Reshaping a minibinder for a bacterial DUF1573 protein

The target, a DUF1573 domain-containing protein: MKIRLLILLPLCVWLTACSGGDTTAPEVDPSIIKNPHSAAGYDESLPMPRIVFDKQQHDFGRLTANESISYSFRFRNAGNADLVISRCEASCGCTVADYPRHRIKPGEEGYVTITFSSAGKSGQQVQEVTVLSNSQPARTKLRVLAQVGR

The starting binder, 82 residues long: DWKEEIEKILEELEKAGNGFFAQQLQLLMEADDDQAILLYETITEQFKKRPLSPEARKLIEELLKLFEKRIKKIEEKKRRKK

Backbone model:
């Protein structure tokens, strides 16, 4: 099929827009040149948010059987682009009490707060929370430990 | 349905050398509803700032349209269930 591509057109008034930046690779595309990431230093040409926690494990120590206790895991965005926490998943026995629901700018800090309940539990407890974000890597695991007495 | 269509486009995006973007868009499938819009906006802004091949740009635009439709349907369902 060799229709006159002109139909596709410049009529592109649509998306023939897929052809709007359609420049062959050998030629220097002005839009490509506008992003000379090799000259501007690393990472600013790639949006790389990066969540980094001060620590990823917390031990509540010994708890009695009817306690509810929280810990806030501090993190920062060590990347060069806005970080968004998209979801937190908690195992049975703990809940994610709070996490930032806004964009976290490069260099900003935040907290993920986890609440552990010892109700109905005994002995050594290990619970995990997985924090999903647009960071690389996208999944970060936090752990809380407790020894639940009588 | 729409998840299967998205997975096919993500696969083609990876073949075109854009695995980072494919991973970012995968997060939209897994996001909590209340965070999905913010993540969509953030990823969209980040894609506009990057040099992309025409093929990769087309695939990314197709994915973003599917997510936008999906978000709108979810918001409509929440209102109608009331």
């Amino acid at each position: 099929m060799k229709i006159r591509l002109l139909i596709l057109l410049p009529l592109c008034v649509w998306l023939t827009a897929c052809s709007g930046g359609d420049t062959t690779a050998p030629e220097v595309d002005p839009s490509i040149i506008k992003n000379p990431h090799s000259a501007a230093g690393y990472d600013e040409s790639l949006p790389m948010p990066r969540i980094v926690f001060d620590k990823q494990q917390h031990d509540f120590g010994r708890l009695t059987a009817n306690e509810s206790i929280s810990y806030s895991f501090r993190f920062r965005n060590a990347g060069n682009a806005d970080l968004v926490i998209s979801r937190c998943e908690a195992s049975c026995g703990c809940t994610v009490a709070d996490y930032p629901r806004h964009r976290i700018k490069p260099g900003e800090e935040g907290y993920v707060t986890i609440t552990f309940s010892s109700a109905g539990k005994s002995g050594q407890q290990v619970q995990e929370v997985t924090v999903l974000s647009n960071s690389q890597p996208a999944r970060t695991k936090l752990r809380v430990l407790a020894q639940v007495g009588r | 349905d729409w998840k299967e269509e998205i997975e096919k486009i993500l696969e083609e995006l990876e073949k075109a050398g854009n695995g980072f973007f494919a991973q970012q868009l995968q997060l939209l499938m897994e996001a909590d509803d209340d965070q999905a819009i913010l993540l969509y906006e953030t990823i969209t802004e980040q894609f506009k700032k990057r040099p992309l091949s025409p093929e990769a740009r087309k695939l990314i635009e197709e994915l973003l349209k599917l997510f936008e439709k999906r978000i709108k349907k979810i918001e409509e369902k929440k209102r109608r269930k009331k």

The target site combines nonpolar side chains (Leu46, Pro47, Met48, Val84, Leu132), polar ones (Ser86, Ser133, Asn134) and charges (Asp82, Arg87, Arg101, Arg103). The binder meets it mainly with helices 2 and 3. All structures and binding outcomes here are computed, not measured. Each mutant is made from the running best and compared with it.

Problem: The first mutant has arginine in place of Lys58, a helix 4 residue with no steady target contact. Is this a gain-of-binding variant?

Solution: No, predicted binding is about the same, and the starting design stays. Arginine keeps the positive charge and finds no lasting partner either.

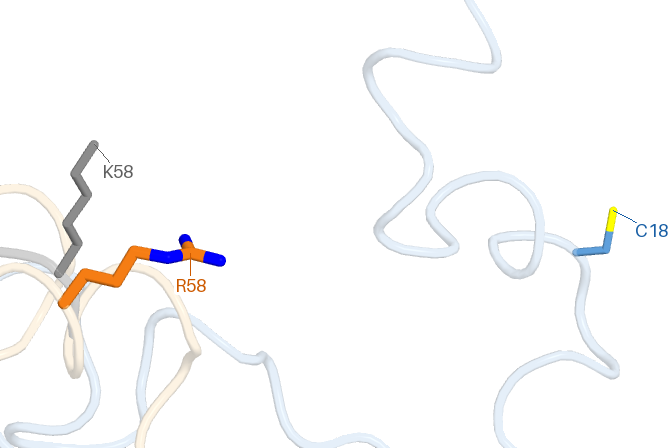
Arginine in place of Lys58 near target Cys18, with the old side chain gray, the new one orange and target residues blue. Here and below, any dashes link polar atoms that lie close in one sampled model; some don't hold up in repeat predictions, and the text doesn't count them.

Problem: Asparagine replaces Gln24, methionine Leu27, tryptophan Arg50 and arginine Lys73. Gln24 hydrogen-bonds to the target's Asn134 backbone, Leu27 rests on its Ser133, Asn134 and Ala138, and Arg50 on its Leu46; Lys73 has no steady contact. Stronger binder, weaker binder or no change?

Solution: Stronger, by prediction, and this becomes the running best. The pose shifts, Asn24 keeps the hydrogen bond, Met27 reaches target Leu132, and Trp50 covers target Leu46, Pro47 and Met48. A broad ring plausibly suits that nonpolar loop, though no mutation can take sole credit.

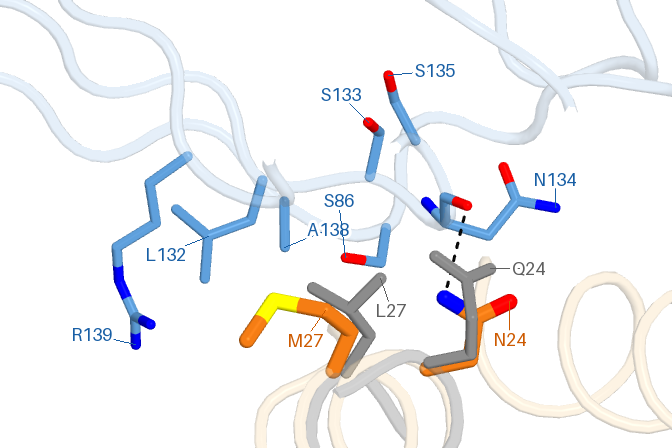
Methionine for Leu27 and asparagine for Gln24 by target Leu132, Ser133 and Asn134, with the old binder overlaid on the new pose.

Problem: Arginine replaces Gln35, which hydrogen-bonds to the backbone of target Ile85 and Arg101, and phenylalanine replaces Leu39, which lies against target Val84 and Asn134. Would this disrupt binding?

Solution: Yes, modelled binding weakens. Arg35 keeps those bonds and Phe39 touches more of the target, but the pose moves and binder Asp32 loses its backbone bond to target Ser86. Added bulk may be the trouble.

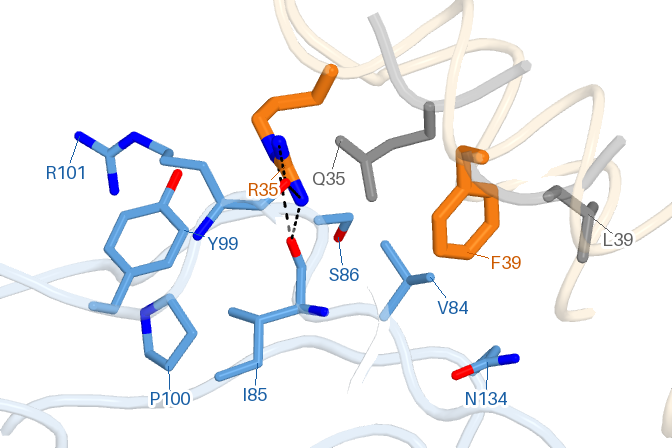
Arginine for Gln35 and phenylalanine for Leu39 beside target Val84, Ile85 and Arg101.

Problem: Aspartate replaces Glu7, which touches target Arg4, and glutamate replaces Asp32, which forms a salt bridge with target Arg87. Should this mutant be avoided?

Solution: Not necessarily; it is predicted to be neutral, and the running best stands. Asp7 loses its contact, while Glu32 pairs with target Arg101 instead, perhaps an even trade of arginines.

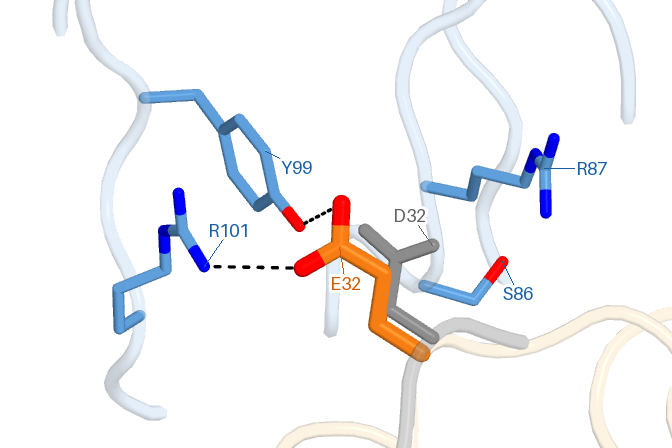
Glutamate for Asp32 among target Ser86, Arg87, Tyr99 and Arg101.

Problem: In helix 3, proline replaces Leu38, which leans on target Val84, His102 and Arg103. Aspartate replaces Glu45, which pairs with target Arg103 but sits near the like charge of target Asp82. Will the target be bound less tightly?

Solution: No, more tightly in the prediction, and both mutations carry forward. In a shifted pose, Pro38 still meets Val84 and Arg103, while Asp45 keeps the salt bridge without crowding Asp82. Less repulsion may help, as may proline's compact shape, although proline usually strains a helix.

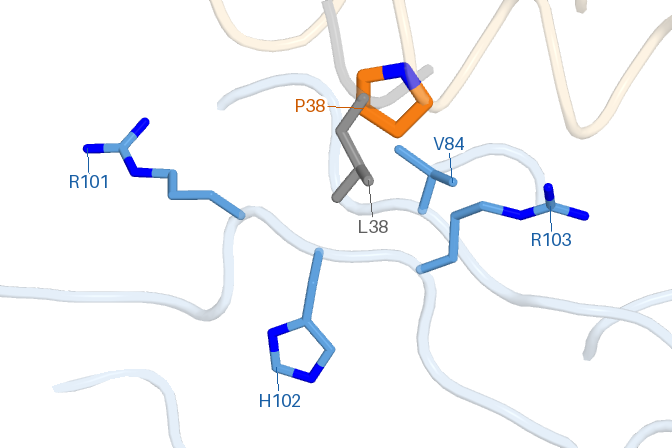
Proline for Leu38 by target Val84, His102 and Arg103.

Problem: Isoleucine replaces Pro51, glutamate Leu52, aspartate Ser53 and methionine Glu55. Only Pro51 has steady contacts, with target His37 and Leu46. Does this mutant gain binding?

Solution: No, predicted binding falls sharply. Ile51 loses those contacts, the others at most graze the target, and the pose changes. The rigid proline may have been shaping the loop after helix 3.

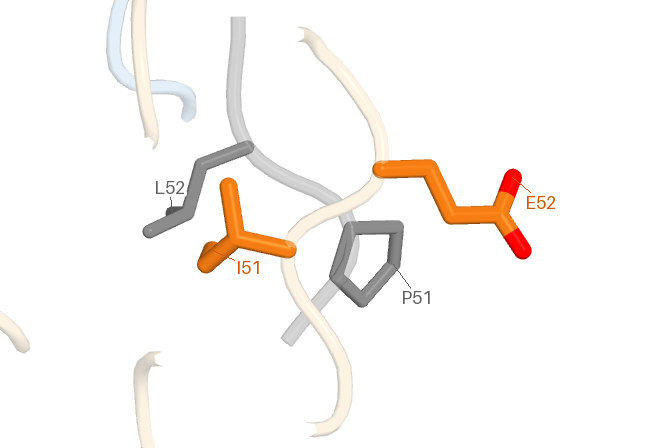
Isoleucine for Pro51 and glutamate for Leu52, with the old binder overlaid on the new pose and no target residue near enough to draw.

Problem: Alanine replaces Glu30, which just brushes target Arg87, and tyrosine replaces Ser53, which has no steady partner. Is the result stronger, weaker or unchanged?

Solution: Weaker, as computed. Neither new residue holds on to the target. Losing an acid near Arg87 could matter, but the contacts explain little.

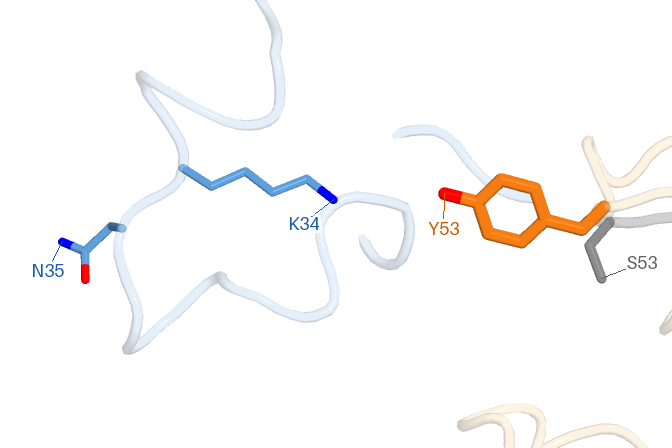
Tyrosine for Ser53 near target Lys34 and Asn35.

Problem: Tyrosine replaces Leu39, which rests on target Val84, and leucine replaces Lys49, which rests on target Pro47. Is binding disrupted?

Solution: Yes, severely, in the model. Leu49 still meets Pro47, and Tyr39 adds a hydrogen bond to the target's Asn134 backbone. However, the ring spreads onto target Ser86 and Ser133, which binder Met27 leaves, suggesting competition for space.

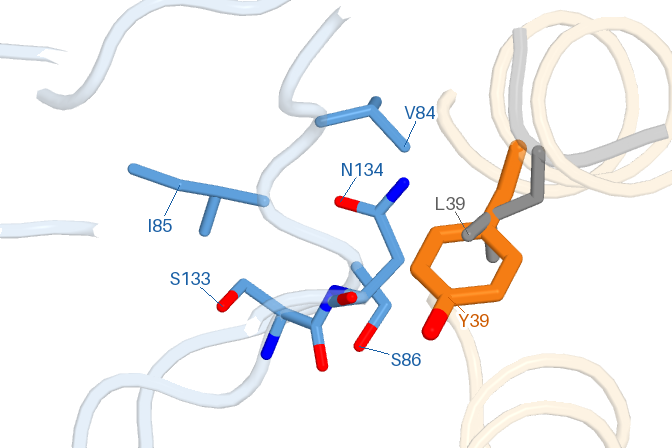
Tyrosine for Leu39 by target Val84, Ser86, Ser133 and Asn134.

Problem: Asparagine replaces Met27, which spans target Ser86, Leu132, Ser133 and Asn134, and histidine replaces Leu52, which has no steady contact. Is this one to avoid?

Solution: Yes, expected binding drops. Asn27 touches Leu132 and hydrogen-bonds to the Ser133 backbone, while His52 finds no partner. A short amide probably cannot match methionine's reach.

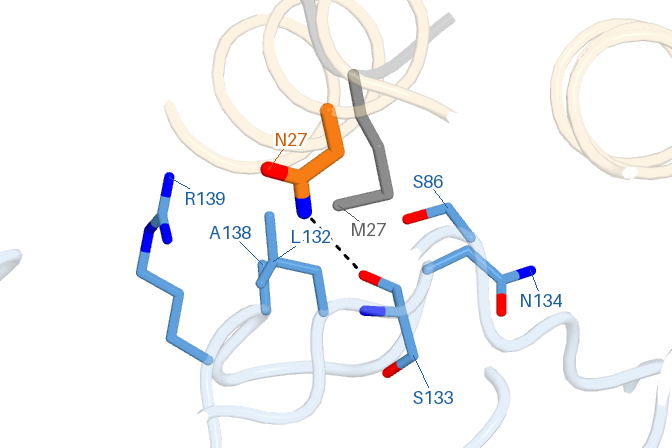
Asparagine for Met27 by target Ser86, Leu132, Ser133 and Asn134.

Problem: Alanine replaces Leu39, the neighbor of target Val84, and aspartate replaces Glu55, which has no steady contact. Does the grip loosen?

Solution: Yes, it is predicted to. Ala39 still touches Val84, but the pose shifts and binder Pro38 comes away from target Val84 and Arg103. Position 39 may need a close fit, with too little bulk as unhelpful as too much.

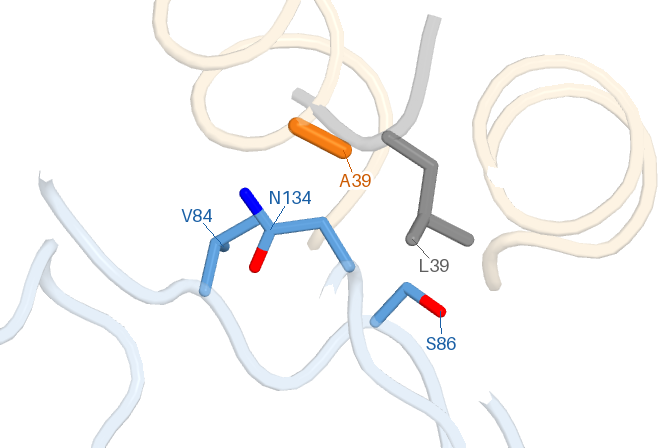
Alanine for Leu39 near target Val84, Ser86 and Asn134.

Problem: Arginine replaces Gln23, which hydrogen-bonds to target Gln136 and touches Ala138, and phenylalanine replaces Leu39, on target Val84. Should this count as a gain of binding?

Solution: No, the prediction is a loss. Arg23 preserves glutamine's contacts. Phe39 extends to target Ser86 and Asn134, and binder Met27 loses both, again suggesting crowding.

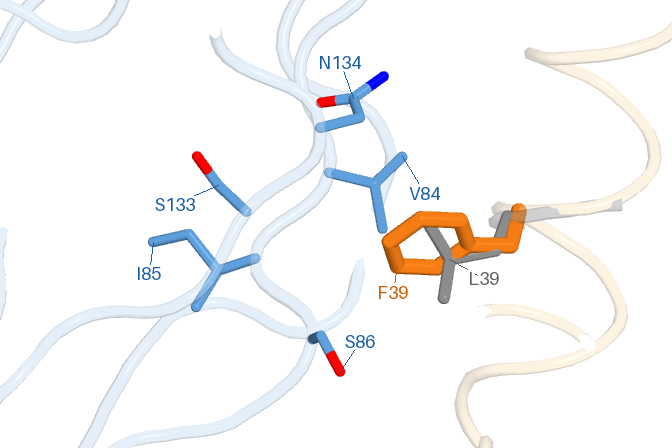
Phenylalanine for Leu39 among target Val84, Ser86 and Asn134.

Problem: This mutant has valine in place of Gln35, which touches target Ser86 and Arg101 and hydrogen-bonds to the Ile85 and Arg101 backbone. Which bin fits: stronger, weaker or no change?

Solution: No change is predicted, so glutamine stays. Valine keeps the packing without the hydrogen bonds, and binder Asp34 gains a salt bridge to target Arg101. Those bonds may be dispensable, or compensated for.

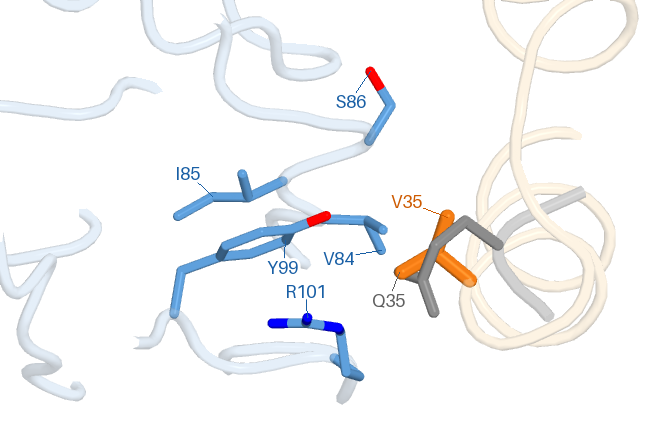
Valine for Gln35 by target Ile85, Ser86 and Arg101.

Problem: Leucine replaces Met27, which lies across target Ser86 and Leu132 to Asn134, and methionine replaces Trp50, which covers target Pro47 and Met48 and hydrogen-bonds to the Pro47 backbone. Would binding suffer?

Solution: Yes, modelled binding is far weaker. The pose moves, Leu27 retains only Asn134, and Met50 has no steady contact. Both patches lose cover together, so the cost cannot be split between them.

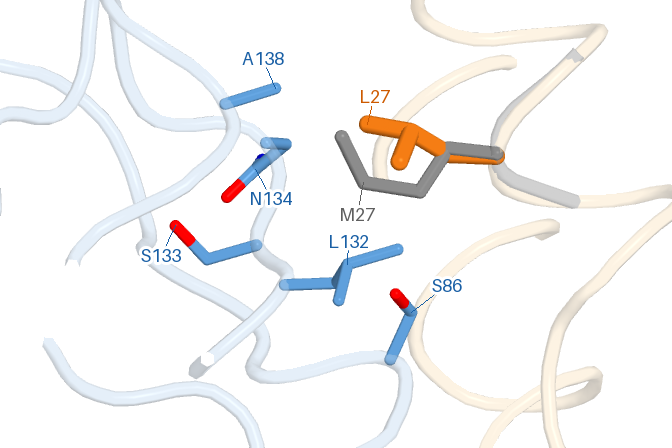
Leucine for Met27 near target Leu132, Ser133 and Asn134, with the old binder overlaid on the new pose.

Problem: Glutamate replaces Thr42, which lightly touches target Asp82, Val84, Arg103 and Asn134. Should it be avoided?

Solution: Yes, predicted binding drops steeply. Glu42 gains a salt bridge to Arg103 and a hydrogen bond to the Asp82 backbone, but presses its charge against Asp82, and the pose shifts. Repulsion likely outweighs the new bonds.

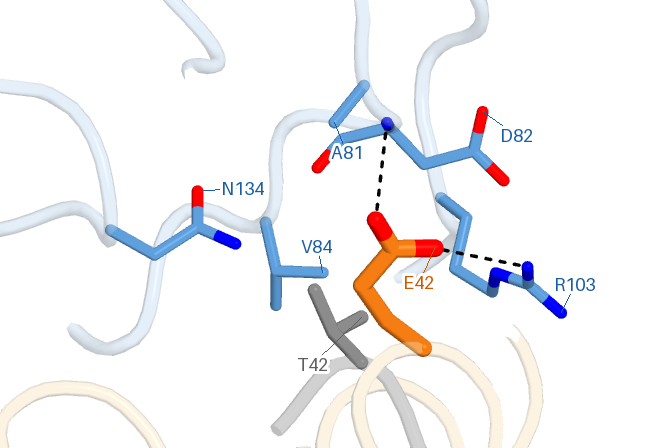
Glutamate for Thr42 between target Asp82 and Arg103.

Problem: Asparagine replaces Gln35, serine Thr42, glutamate Asp45 and serine Pro54. Gln35 bonds to the target's Ile85 and Arg101 backbone, Thr42 grazes the area around its Val84, Asp45 pairs with its Arg103, and Pro54 has no steady contact. Is the target held less tightly?

Solution: Yes, according to the model. Asn35 switches its hydrogen bond to target Ser86, and Ser42 bonds to target Asn134. Glu45 only brushes Arg103, and binder Pro38 loses it, so a weaker hold on that arginine is one possible cause.

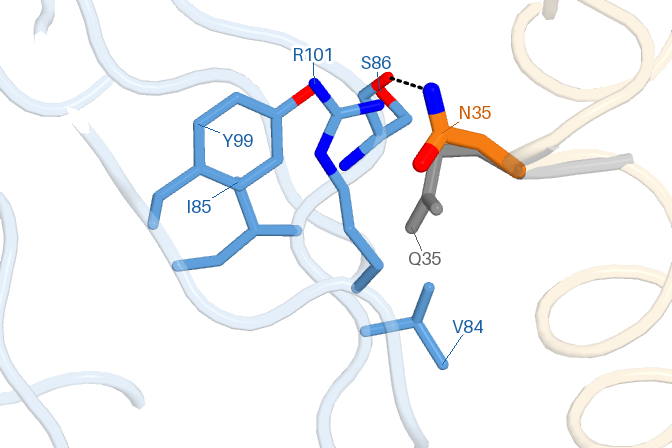
Asparagine for Gln35 by target Ile85, Ser86 and Arg101.

Problem: This mutant has tyrosine in place of Phe20, which lies against target Met48 and Gln136. Is it a gain-of-binding variant?

Solution: Yes, it gains predicted binding and becomes the running best. The ring stays on Met48, and Tyr20 hydrogen-bonds to the target's Asn134 backbone. The added hydroxyl probably earns the gain, even though binder Gln23 loses its bond to target Gln136.

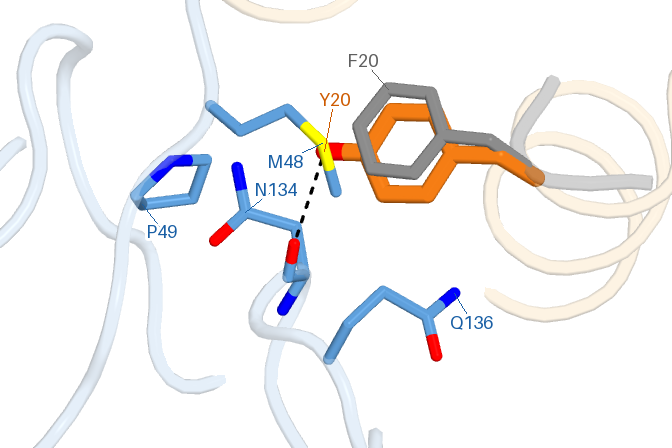
Tyrosine for Phe20 by target Met48, Asn134 and Gln136.

Problem: Phenylalanine alone replaces Leu39, which sits on target Val84. Stronger, weaker or no change?

Solution: Much weaker, by prediction. Phe39 reaches target Ser86, Ser133 and Asn134, but the pose shifts, parting binder Met27 from Ser86 and binder Pro38 from Val84. Here the loss belongs to the ring alone, which appears too large for the space.

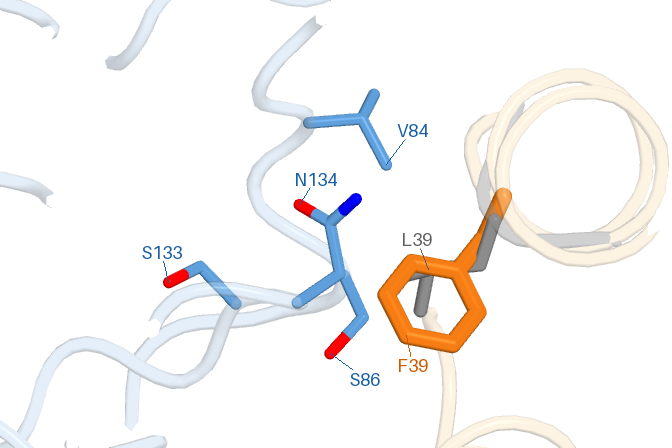
Phenylalanine for Leu39 against target Val84, Ser86, Ser133 and Asn134.

The best design overall is the Tyr20 mutant, which also carries Asn24, Met27, Pro38, Asp45, Trp50 and Arg73. It is predicted to bind far better than the start, with a confidently modelled interface.

Its sequence: DWKEEIEKILEELEKAGNGYFAQNLQMLMEADDDQAIPLYETITDQFKKWPLSPEARKLIEELLKLFEKRIKRIEEKKRRKK

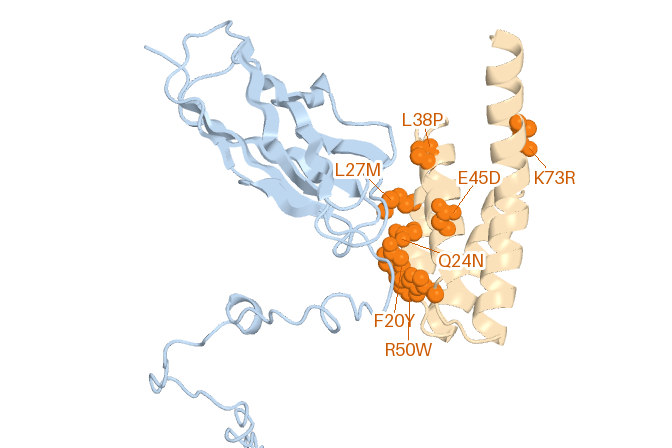
The final complex, with the target pale blue, the binder pale orange and side chains that differ from the start as orange spheres.

For this target, the predictions favor covering the Leu46 to Met48 loop with binder Trp50 and Pro51, alongside a tyrosine at 20 that also hydrogen-bonds to the target's Asn134 backbone. They favor a long, flexible methionine at 27 across target Ser86, Leu132 and Ser133, and compact Pro38 with medium-sized Leu39 on target Val84. Binder acids meet the target's arginines: Glu30 at Arg87, and Glu41 and the short Asp45 at Arg103. Position 35 accepts glutamine or valine. Apart from Tyr20, the adopted mutations arrived in groups, so their individual worth is less certain.

The predictions argue against aromatic rings at 39, and probably alanine too, and against glutamate at 42 beside target Asp82. Extra contacts seem to be worth little when they displace a neighbor or push like charges together.